# Designing a nanobody against PilT

The target is the twitching motility protein PilT from Peptostreptococcaceae, possibly just one domain of it.

Target sequence: MVKLLIGEAGSGKTKAMIQMANESIELVKGELVYIESSSKHMHQLHRDIRFISTQDFNLDTFSSIYGFICGLVSENYDIEKIFIDGLDKIINPLSADLISFIDGIDKLSDKHEFEIIISASIYDQAVLEKVQKYSHNYEKVSL

Starting nanobody, numbered sequentially along the chain: EVQLVESGGGVVQPGGSLRLSCVASRIDVSKVPMAWYRQTPGNQRDWLATIYIKGLLLYADSVKGRFTVSRDNAKNTVYLQMNSLRPEDTALYYCRDDNRKYWGQGTLVTVSS

In silico complex, binder last:
Amino acid sequence: MVKLLIGEAGSGKTKAMIQMANESIELVKGELVYIESSSKHMHQLHRDIRFISTQDFNLDTFSSIYGFICGLVSENYDIEKIFIDGLDKIINPLSADLISFIDGIDKLSDKHEFEIIISASIYDQAVLEKVQKYSHNYEKVSL
Amino acid sequence: EVQLVESGGGVVQPGGSLRLSCVASRIDVSKVPMAWYRQTPGNQRDWLATIYIKGLLLYADSVKGRFTVSRDNAKNTVYLQMNSLRPEDTALYYCRDDNRKYWGQGTLVTVSS
Repeated sequence: MVKLLIGEAGSGKTKAMIQMANESIELVKGELVYIESSSKHMHQLHRDIRFISTQDFNLDTFSSIYGFICGLVSENYDIEKIFIDGLDKIINPLSADLISFIDGIDKLSDKHEFEIIISASIYDQAVLEKVQKYSHNYEKVSL
Repeated sequence: EVQLVESGGGVVQPGGSLRLSCVASRIDVSKVPMAWYRQTPGNQRDWLATIYIKGLLLYADSVKGRFTVSRDNAKNTVYLQMNSLRPEDTALYYCRDDNRKYWGQGTLVTVSS
């Protein structure tokens, strides 16, 4: 299952993602992976969460992120949840190809029995409208 | 095993309100994320809202501003307050422990003129 946290920069998406990851690590029996463009939030995550900086691997396209996730879940069957924080900072700019990426990830998550939560700021209005029509899990974060 | 019992469904007119309840047993609703889903015949279940342990609230865009999730830890109960109901809100409503595969039996909401 794929959940999308879409909102403006500064809307609290990263704080929500960190809180969700830290709550989930106490409850899962398997592994939890947190993916971000840099390592600036790593110290706020529980030590048992597997943190990955996309800059360390030059992961900056939809295909490279997809392939990386395939590698993760094919090597490690214990992954239960994956968090991708700030997809717009990893892949800039986000294009409408985001929708086919989400479709591919959703199929992958069903096949390999993991959940994935992706946060993004979408500034292109045409892309935002297409994503809003697609997503079942589009939401506004409130704290 | 974990049991989740939904109640509070019924028939309402468009623009009306309902409050759904989910009473949990063998799980502490204050220590797990709790979610609401709904399902129409022939379709997959749609996620509506989640309340997280420290009070973070997430809502699907289709219900944002009209639905409010809350919980009463003393009663081990989660609520869905549904306002400004529309005919397209007609569905079977489920609560769920989002970290596990447990579903309740569902409660039927019918919105008709």

All structures and binding outcomes here are computed predictions rather than measurements.

## 1. Positions 55 and 56

Problem: What happens when the binder's CDR2 loop takes two swaps, glycine 55 to glutamate and leucine 56 to glycine?

Solution: Predicted affinity falls sharply. Gly55 originally has no lasting contact, while Leu56 rests on the target's helical Ala16 and Gln19. The variant has no reliable docked position, and the two swaps' effects cannot be separated.

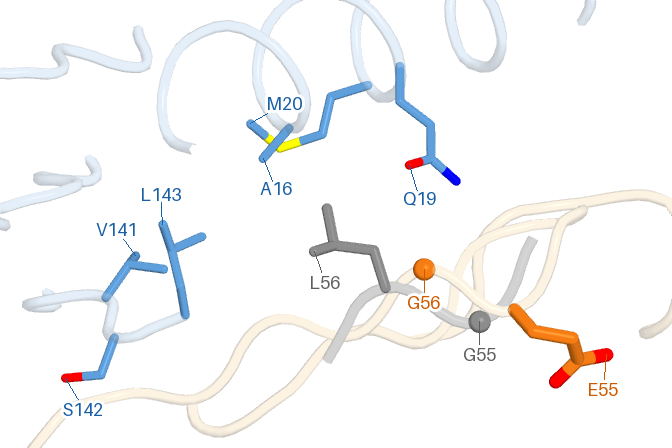
Glycine 55 to glutamate and leucine 56 to glycine near target Ala16 and Gln19, with old side chains gray, new ones orange and target residues blue. These views use one predicted model apiece and draw its polar contacts as dashes; a bond that most other predictions lack is treated as absent in the text.

## 2. Position 56

Problem: What about leucine 56 to serine alone?

Solution: This variant is expected to be a much weaker binder, and its placement is uncertain. Small, polar serine probably cannot replace leucine's nonpolar cover over target Ala16 and Gln19.

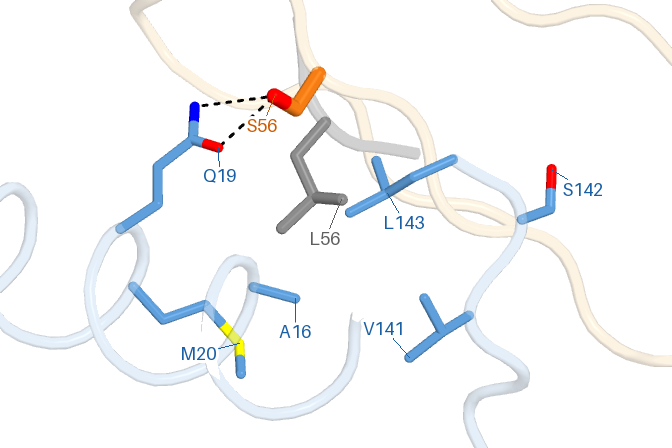
Leucine 56 to serine near target Ala16, Gln19 and Met20.

## 3. Position 52

Problem: How does tyrosine 52 to arginine, in CDR2, fare?

Solution: Predicted affinity decreases greatly. Tyr52 lies against the target's Met20 and Glu23. Arginine could in principle pair with that glutamate, but no convincing complex emerges, suggesting that the ring's fit matters more than charge.

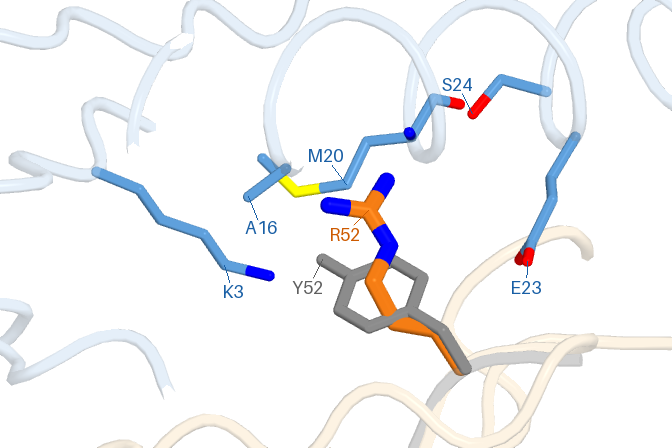
Tyrosine 52 to arginine, overlaid on the earlier pose, near target Met20 and Glu23.

## 4. Position 100

Problem: What follows from arginine 100 to glycine in CDR3?

Solution: Predicted affinity is essentially unchanged. Neither residue holds a steady contact. Nearby, binder Asp98 gains a salt bridge to target Lys81, while binder Asn99 leaves target Leu27. The starting design stays.

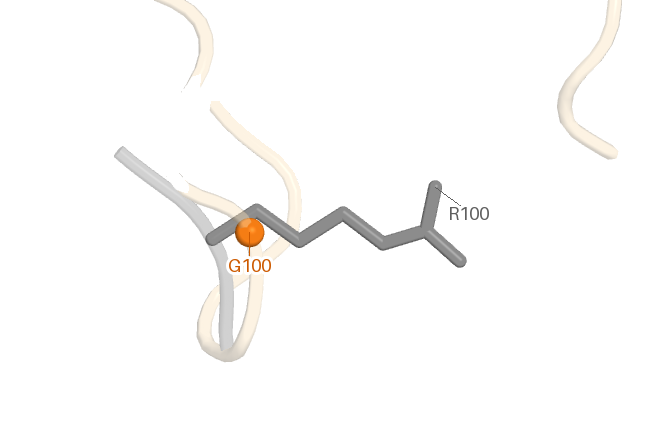
Arginine 100 to glycine, with no target residue close enough to draw.

## 5. Position 32

Problem: What does valine 32 to arginine do in CDR1?

Solution: Predicted affinity rises, making this the best design so far. Both side chains touch the target's Leu27. Arginine's long hydrocarbon stem can lie against leucine, but the contacts do not explain the gain.

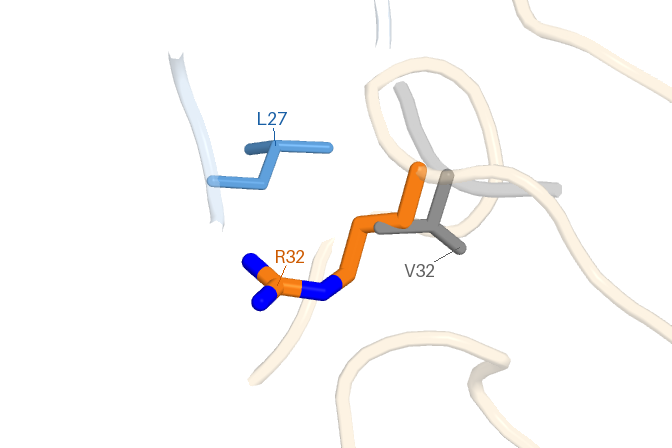
Valine 32 to arginine beside target Leu27.

## 6. Position 52

Problem: With Arg32 in the binder, how does tyrosine 52 to isoleucine fare?

Solution: A far weaker binder is expected. Tyrosine's fit against target Met20 and Glu23 gives way to an uncertain pose, so hydrophobic character alone seems insufficient.

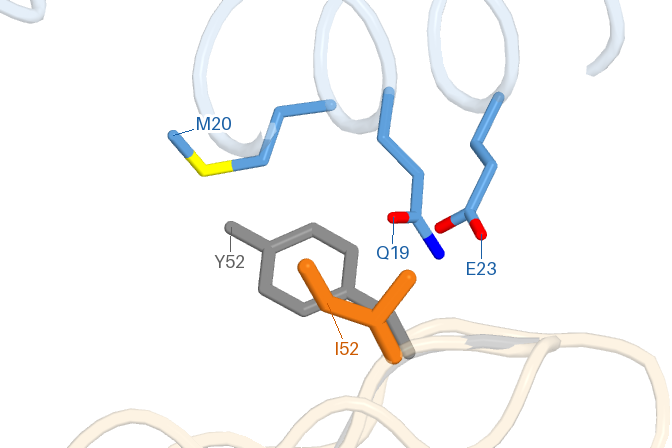
Tyrosine 52 to isoleucine near target Gln19, Met20 and Glu23.

## 7. Position 53

Problem: What is the effect of isoleucine 53 to arginine in CDR2?

Solution: Predicted affinity decreases. Ile53 touches target Glu23 and hydrogen-bonds to it through the backbone. The variant cannot be placed reliably, perhaps because arginine unsettles this arrangement despite its complementary charge.

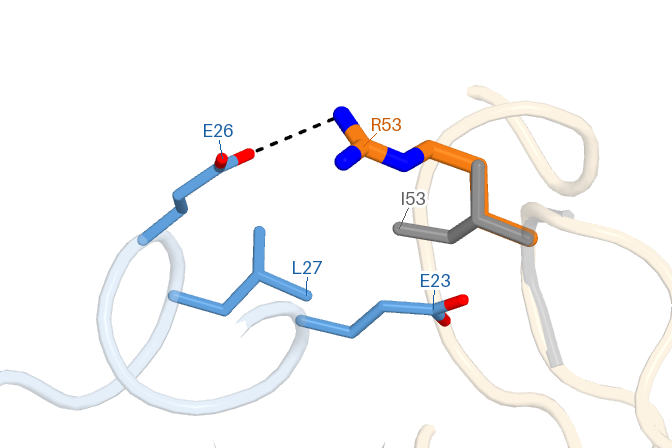
Isoleucine 53 to arginine near target Glu23, Glu26 and Leu27.

## 8. Position 52

Problem: How does tyrosine 52 to histidine compare?

Solution: Predicted affinity falls. His52 still meets target Met20 and Glu23 and adds a hydrogen bond to Glu23. Other contacts shuffle: binder Pro33 and Ile53 settle on target Leu27, but binder Lys54 loses its backbone bond to Glu23, and framework contacts with target Met1 and Lys3 disappear. The smaller ring appears to be only a partial substitute.

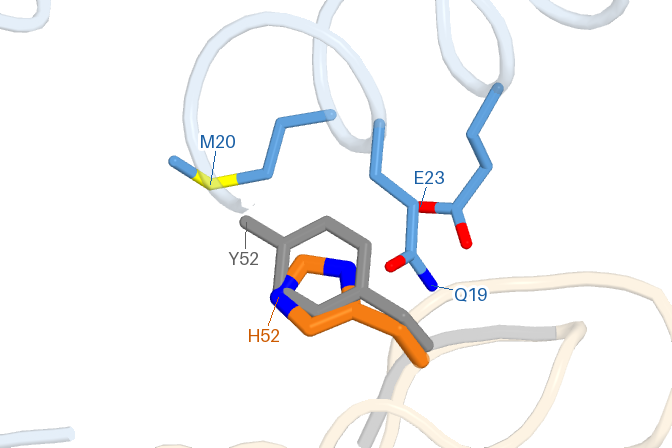
Tyrosine 52 to histidine near target Met20 and Glu23.

## 9. Position 58

Problem: What comes of leucine 58 to alanine in CDR2?

Solution: The variant is expected to be a much weaker binder. Leu58 sits on Val141 in a target strand. Alanine is probably too short to fill that space, and no dependable pose remains.

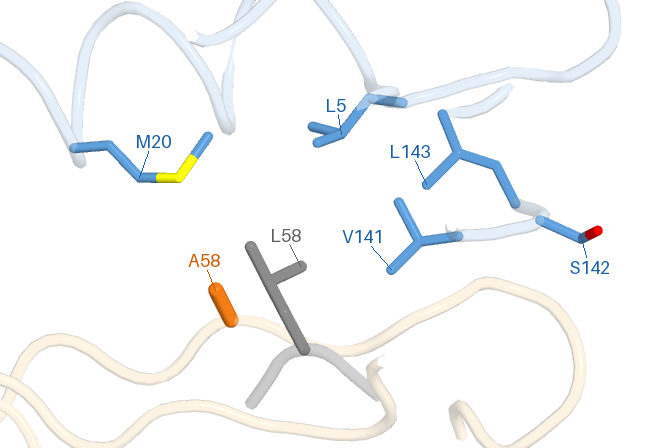
Leucine 58 to alanine near target Met20, Val141 and Leu143.

## 10. Positions 33 and 100

Problem: What happens with proline 33 to isoleucine in CDR1 and arginine 100 to glycine together?

Solution: Predicted affinity increases greatly, and both swaps enter the best design so far. Pro33 only grazes target Glu23 and Leu27, whereas Ile33 nestles against both and Ser24. Position 100 still makes no steady contact. Binder Leu56 adds target Met20, although binder Arg32 leaves target Leu27 and binder Asp98 loses its salt bridge to target Lys3. Fuller packing on the helix is a plausible explanation, but Ile33 is not tested alone.

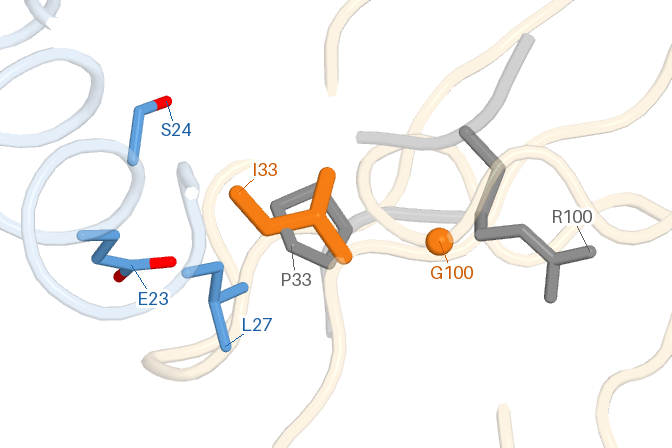
Proline 33 to isoleucine and arginine 100 to glycine, with target Glu23, Ser24 and Leu27.

## 11. Position 52

Problem: On this background, what does tyrosine 52 to methionine do?

Solution: Predicted affinity falls steeply. Met52 keeps touching target Met20 and Glu23, but the binder shifts. Its Ile33 leaves target Leu27 and its Trp47 leaves target Val141, while its Arg96 gains a salt bridge to target Glu115. A flexible chain may position the binder less well than tyrosine's rigid ring.

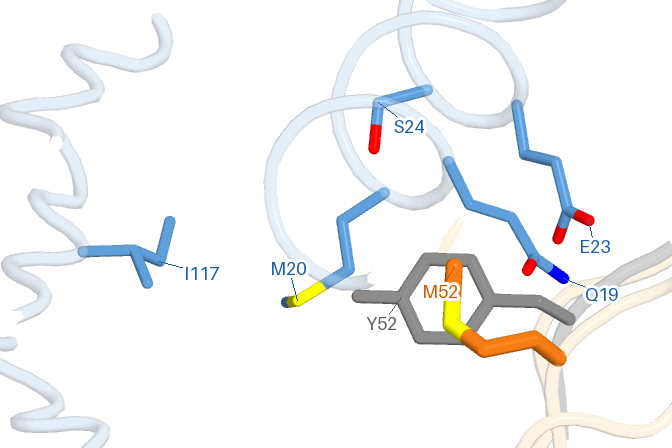
Tyrosine 52 to methionine near target Met20, Glu23 and Ser24.

## 12. Position 56

Problem: How does leucine 56 to phenylalanine turn out?

Solution: A much weaker binder is expected. Phe56 retains leucine's contacts with target Ala16, Gln19 and Met20 and also reaches Leu143. The contacts do not account for the loss, though the ring may fit awkwardly.

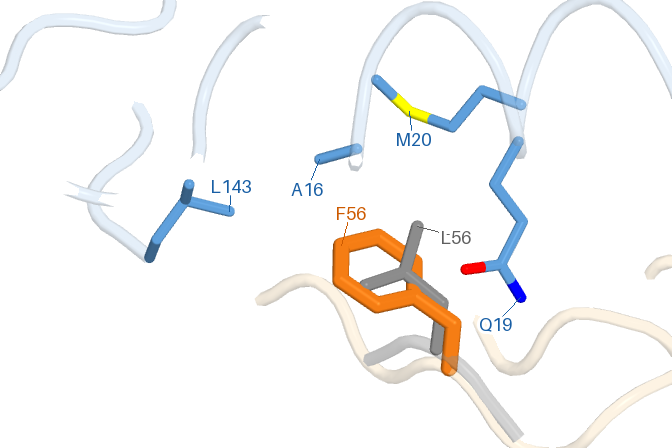
Leucine 56 to phenylalanine among target Ala16, Gln19, Met20 and Leu143.

## 13. Positions 52 and 53

Problem: What about tyrosine 52 to methionine combined with isoleucine 53 to tryptophan?

Solution: Predicted affinity decreases sharply. The original pair covers target Met20 and Glu23, while the variant finds no trustworthy pose. Met52 alone already causes a large predicted loss, so tryptophan's own effect is unclear.

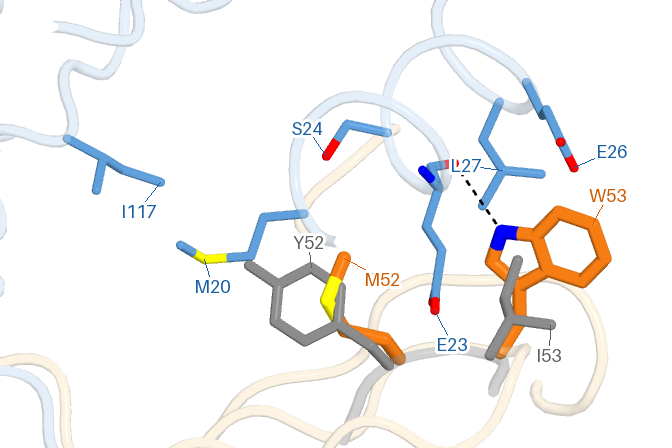
Tyrosine 52 to methionine and isoleucine 53 to tryptophan near target Met20, Glu23 and Leu27.

## 14. Positions 33 and 99

Problem: What results from isoleucine 33 to proline together with asparagine 99 to aspartate in CDR3?

Solution: Predicted affinity falls. Proline again only brushes target Glu23 and Leu27, and binder Leu56 loses target Met20. Where Asn99 touches just Leu27 on the target, Asp99 also meets Val28, hydrogen-bonds to Ser24 and forms a salt bridge with Lys81. The lost packing may outweigh these gains, but neither swap is isolated.

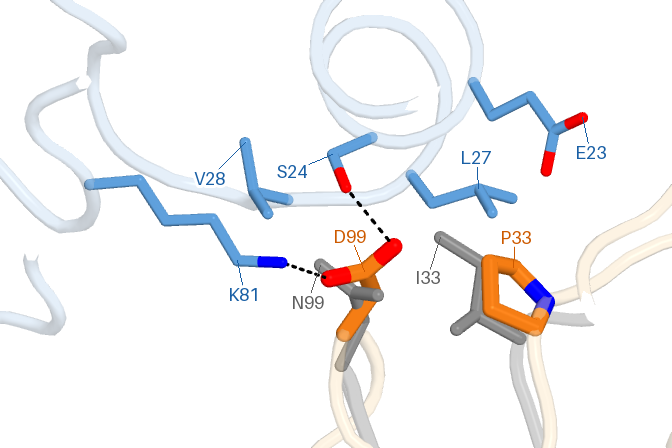
Isoleucine 33 to proline and asparagine 99 to aspartate near target Ser24, Leu27 and Lys81.

## 15. Position 58

Problem: What is the effect of leucine 58 to phenylalanine?

Solution: This variant is expected to be a far weaker binder. Leu58 contacts target Val141 and Leu143, whereas Phe58 meets Leu5, Ala16, Met20 and Glu139 instead. Binder Leu56 also loses Met20. Together with the alanine result, this suggests a site sized for leucine.

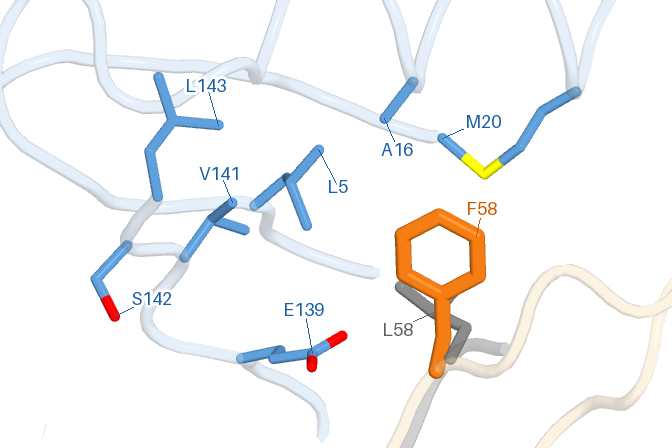
Leucine 58 to phenylalanine near target Leu5, Met20, Glu139 and Val141.

## 16. Position 52

Problem: How does tyrosine 52 to lysine fare?

Solution: Predicted affinity decreases greatly, and the docking becomes unreliable. As with arginine, a flexible, positive side chain apparently cannot replace the ring against target Met20 and Glu23.

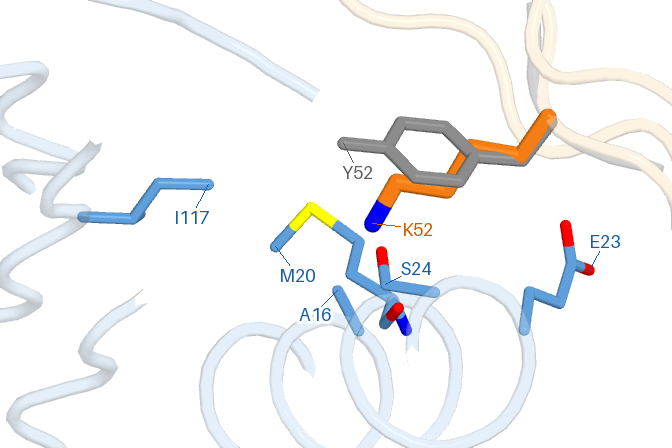
Lysine replacing tyrosine 52, overlaid on the earlier pose, near target Met20 and Glu23.

## 17. Position 99

Problem: What does asparagine 99 to tryptophan do?

Solution: Predicted affinity increases, and the swap is kept. Asn99 touches only Leu27 on the target, while Trp99 spreads across Ser24, Leu27, Val28, Leu32, Glu80 and Lys81 and hydrogen-bonds to Ser24. Binder Lys101 gains a salt bridge to target Glu80, and binder Asp98 no longer sits close to the like-charged target Glu115. The broad indole ring probably suits this partly nonpolar patch.

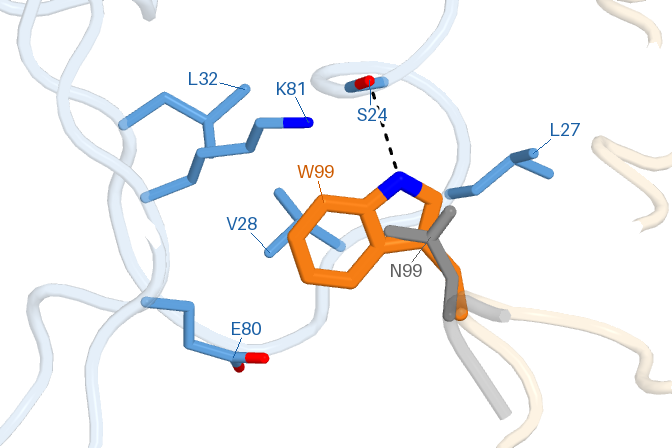
Asparagine 99 to tryptophan among target Ser24, Leu27, Val28, Leu32, Glu80 and Lys81.

## The resulting design

The best design overall carries Arg32, Ile33, Trp99 and Gly100. It is expected to be a much stronger binder than the start, and its interface is modelled with confidence.

Final sequence: EVQLVESGGGVVQPGGSLRLSCVASRIDVSKRIMAWYRQTPGNQRDWLATIYIKGLLLYADSVKGRFTVSRDNAKNTVYLQMNSLRPEDTALYYCRDDWGKYWGQGTLVTVSS

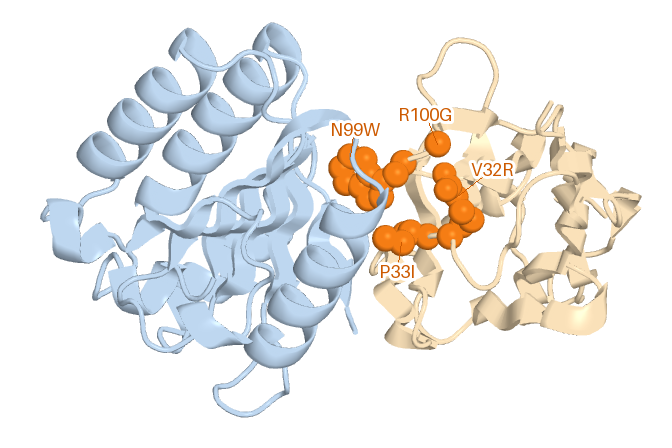
The final complex, with the target pale blue, the binder pale orange and changed side chains as orange spheres.

## What this target wants from a binder

The predictions favor close packing along the target helix from Ala16 to Leu27. On the binder, that means tyrosine at 52 against Met20 and Glu23, leucine at 56 over Ala16, Gln19 and Met20, and backbone hydrogen bonds from Ile53 and Lys54 to Glu23. Tryptophan at 99, and probably isoleucine at 33, improve the cover around Ser24 and Leu27. Arginine is favored at 32 for unclear reasons, and position 100 tolerates glycine.

The target's C-terminal strand provides another anchor, with binder Leu58 and Trp47 on Val141. Binder Tyr59, Asp61 and Lys64 add polar bonds along target Lys140 to Leu143, though these go untested.

The predictions argue against replacing binder Tyr52, making Leu56 or Leu58 smaller or aromatic, and placing positive charge at 52 or 53 simply because target Glu23 is near. Extra contacts appear to help only when the existing fit survives.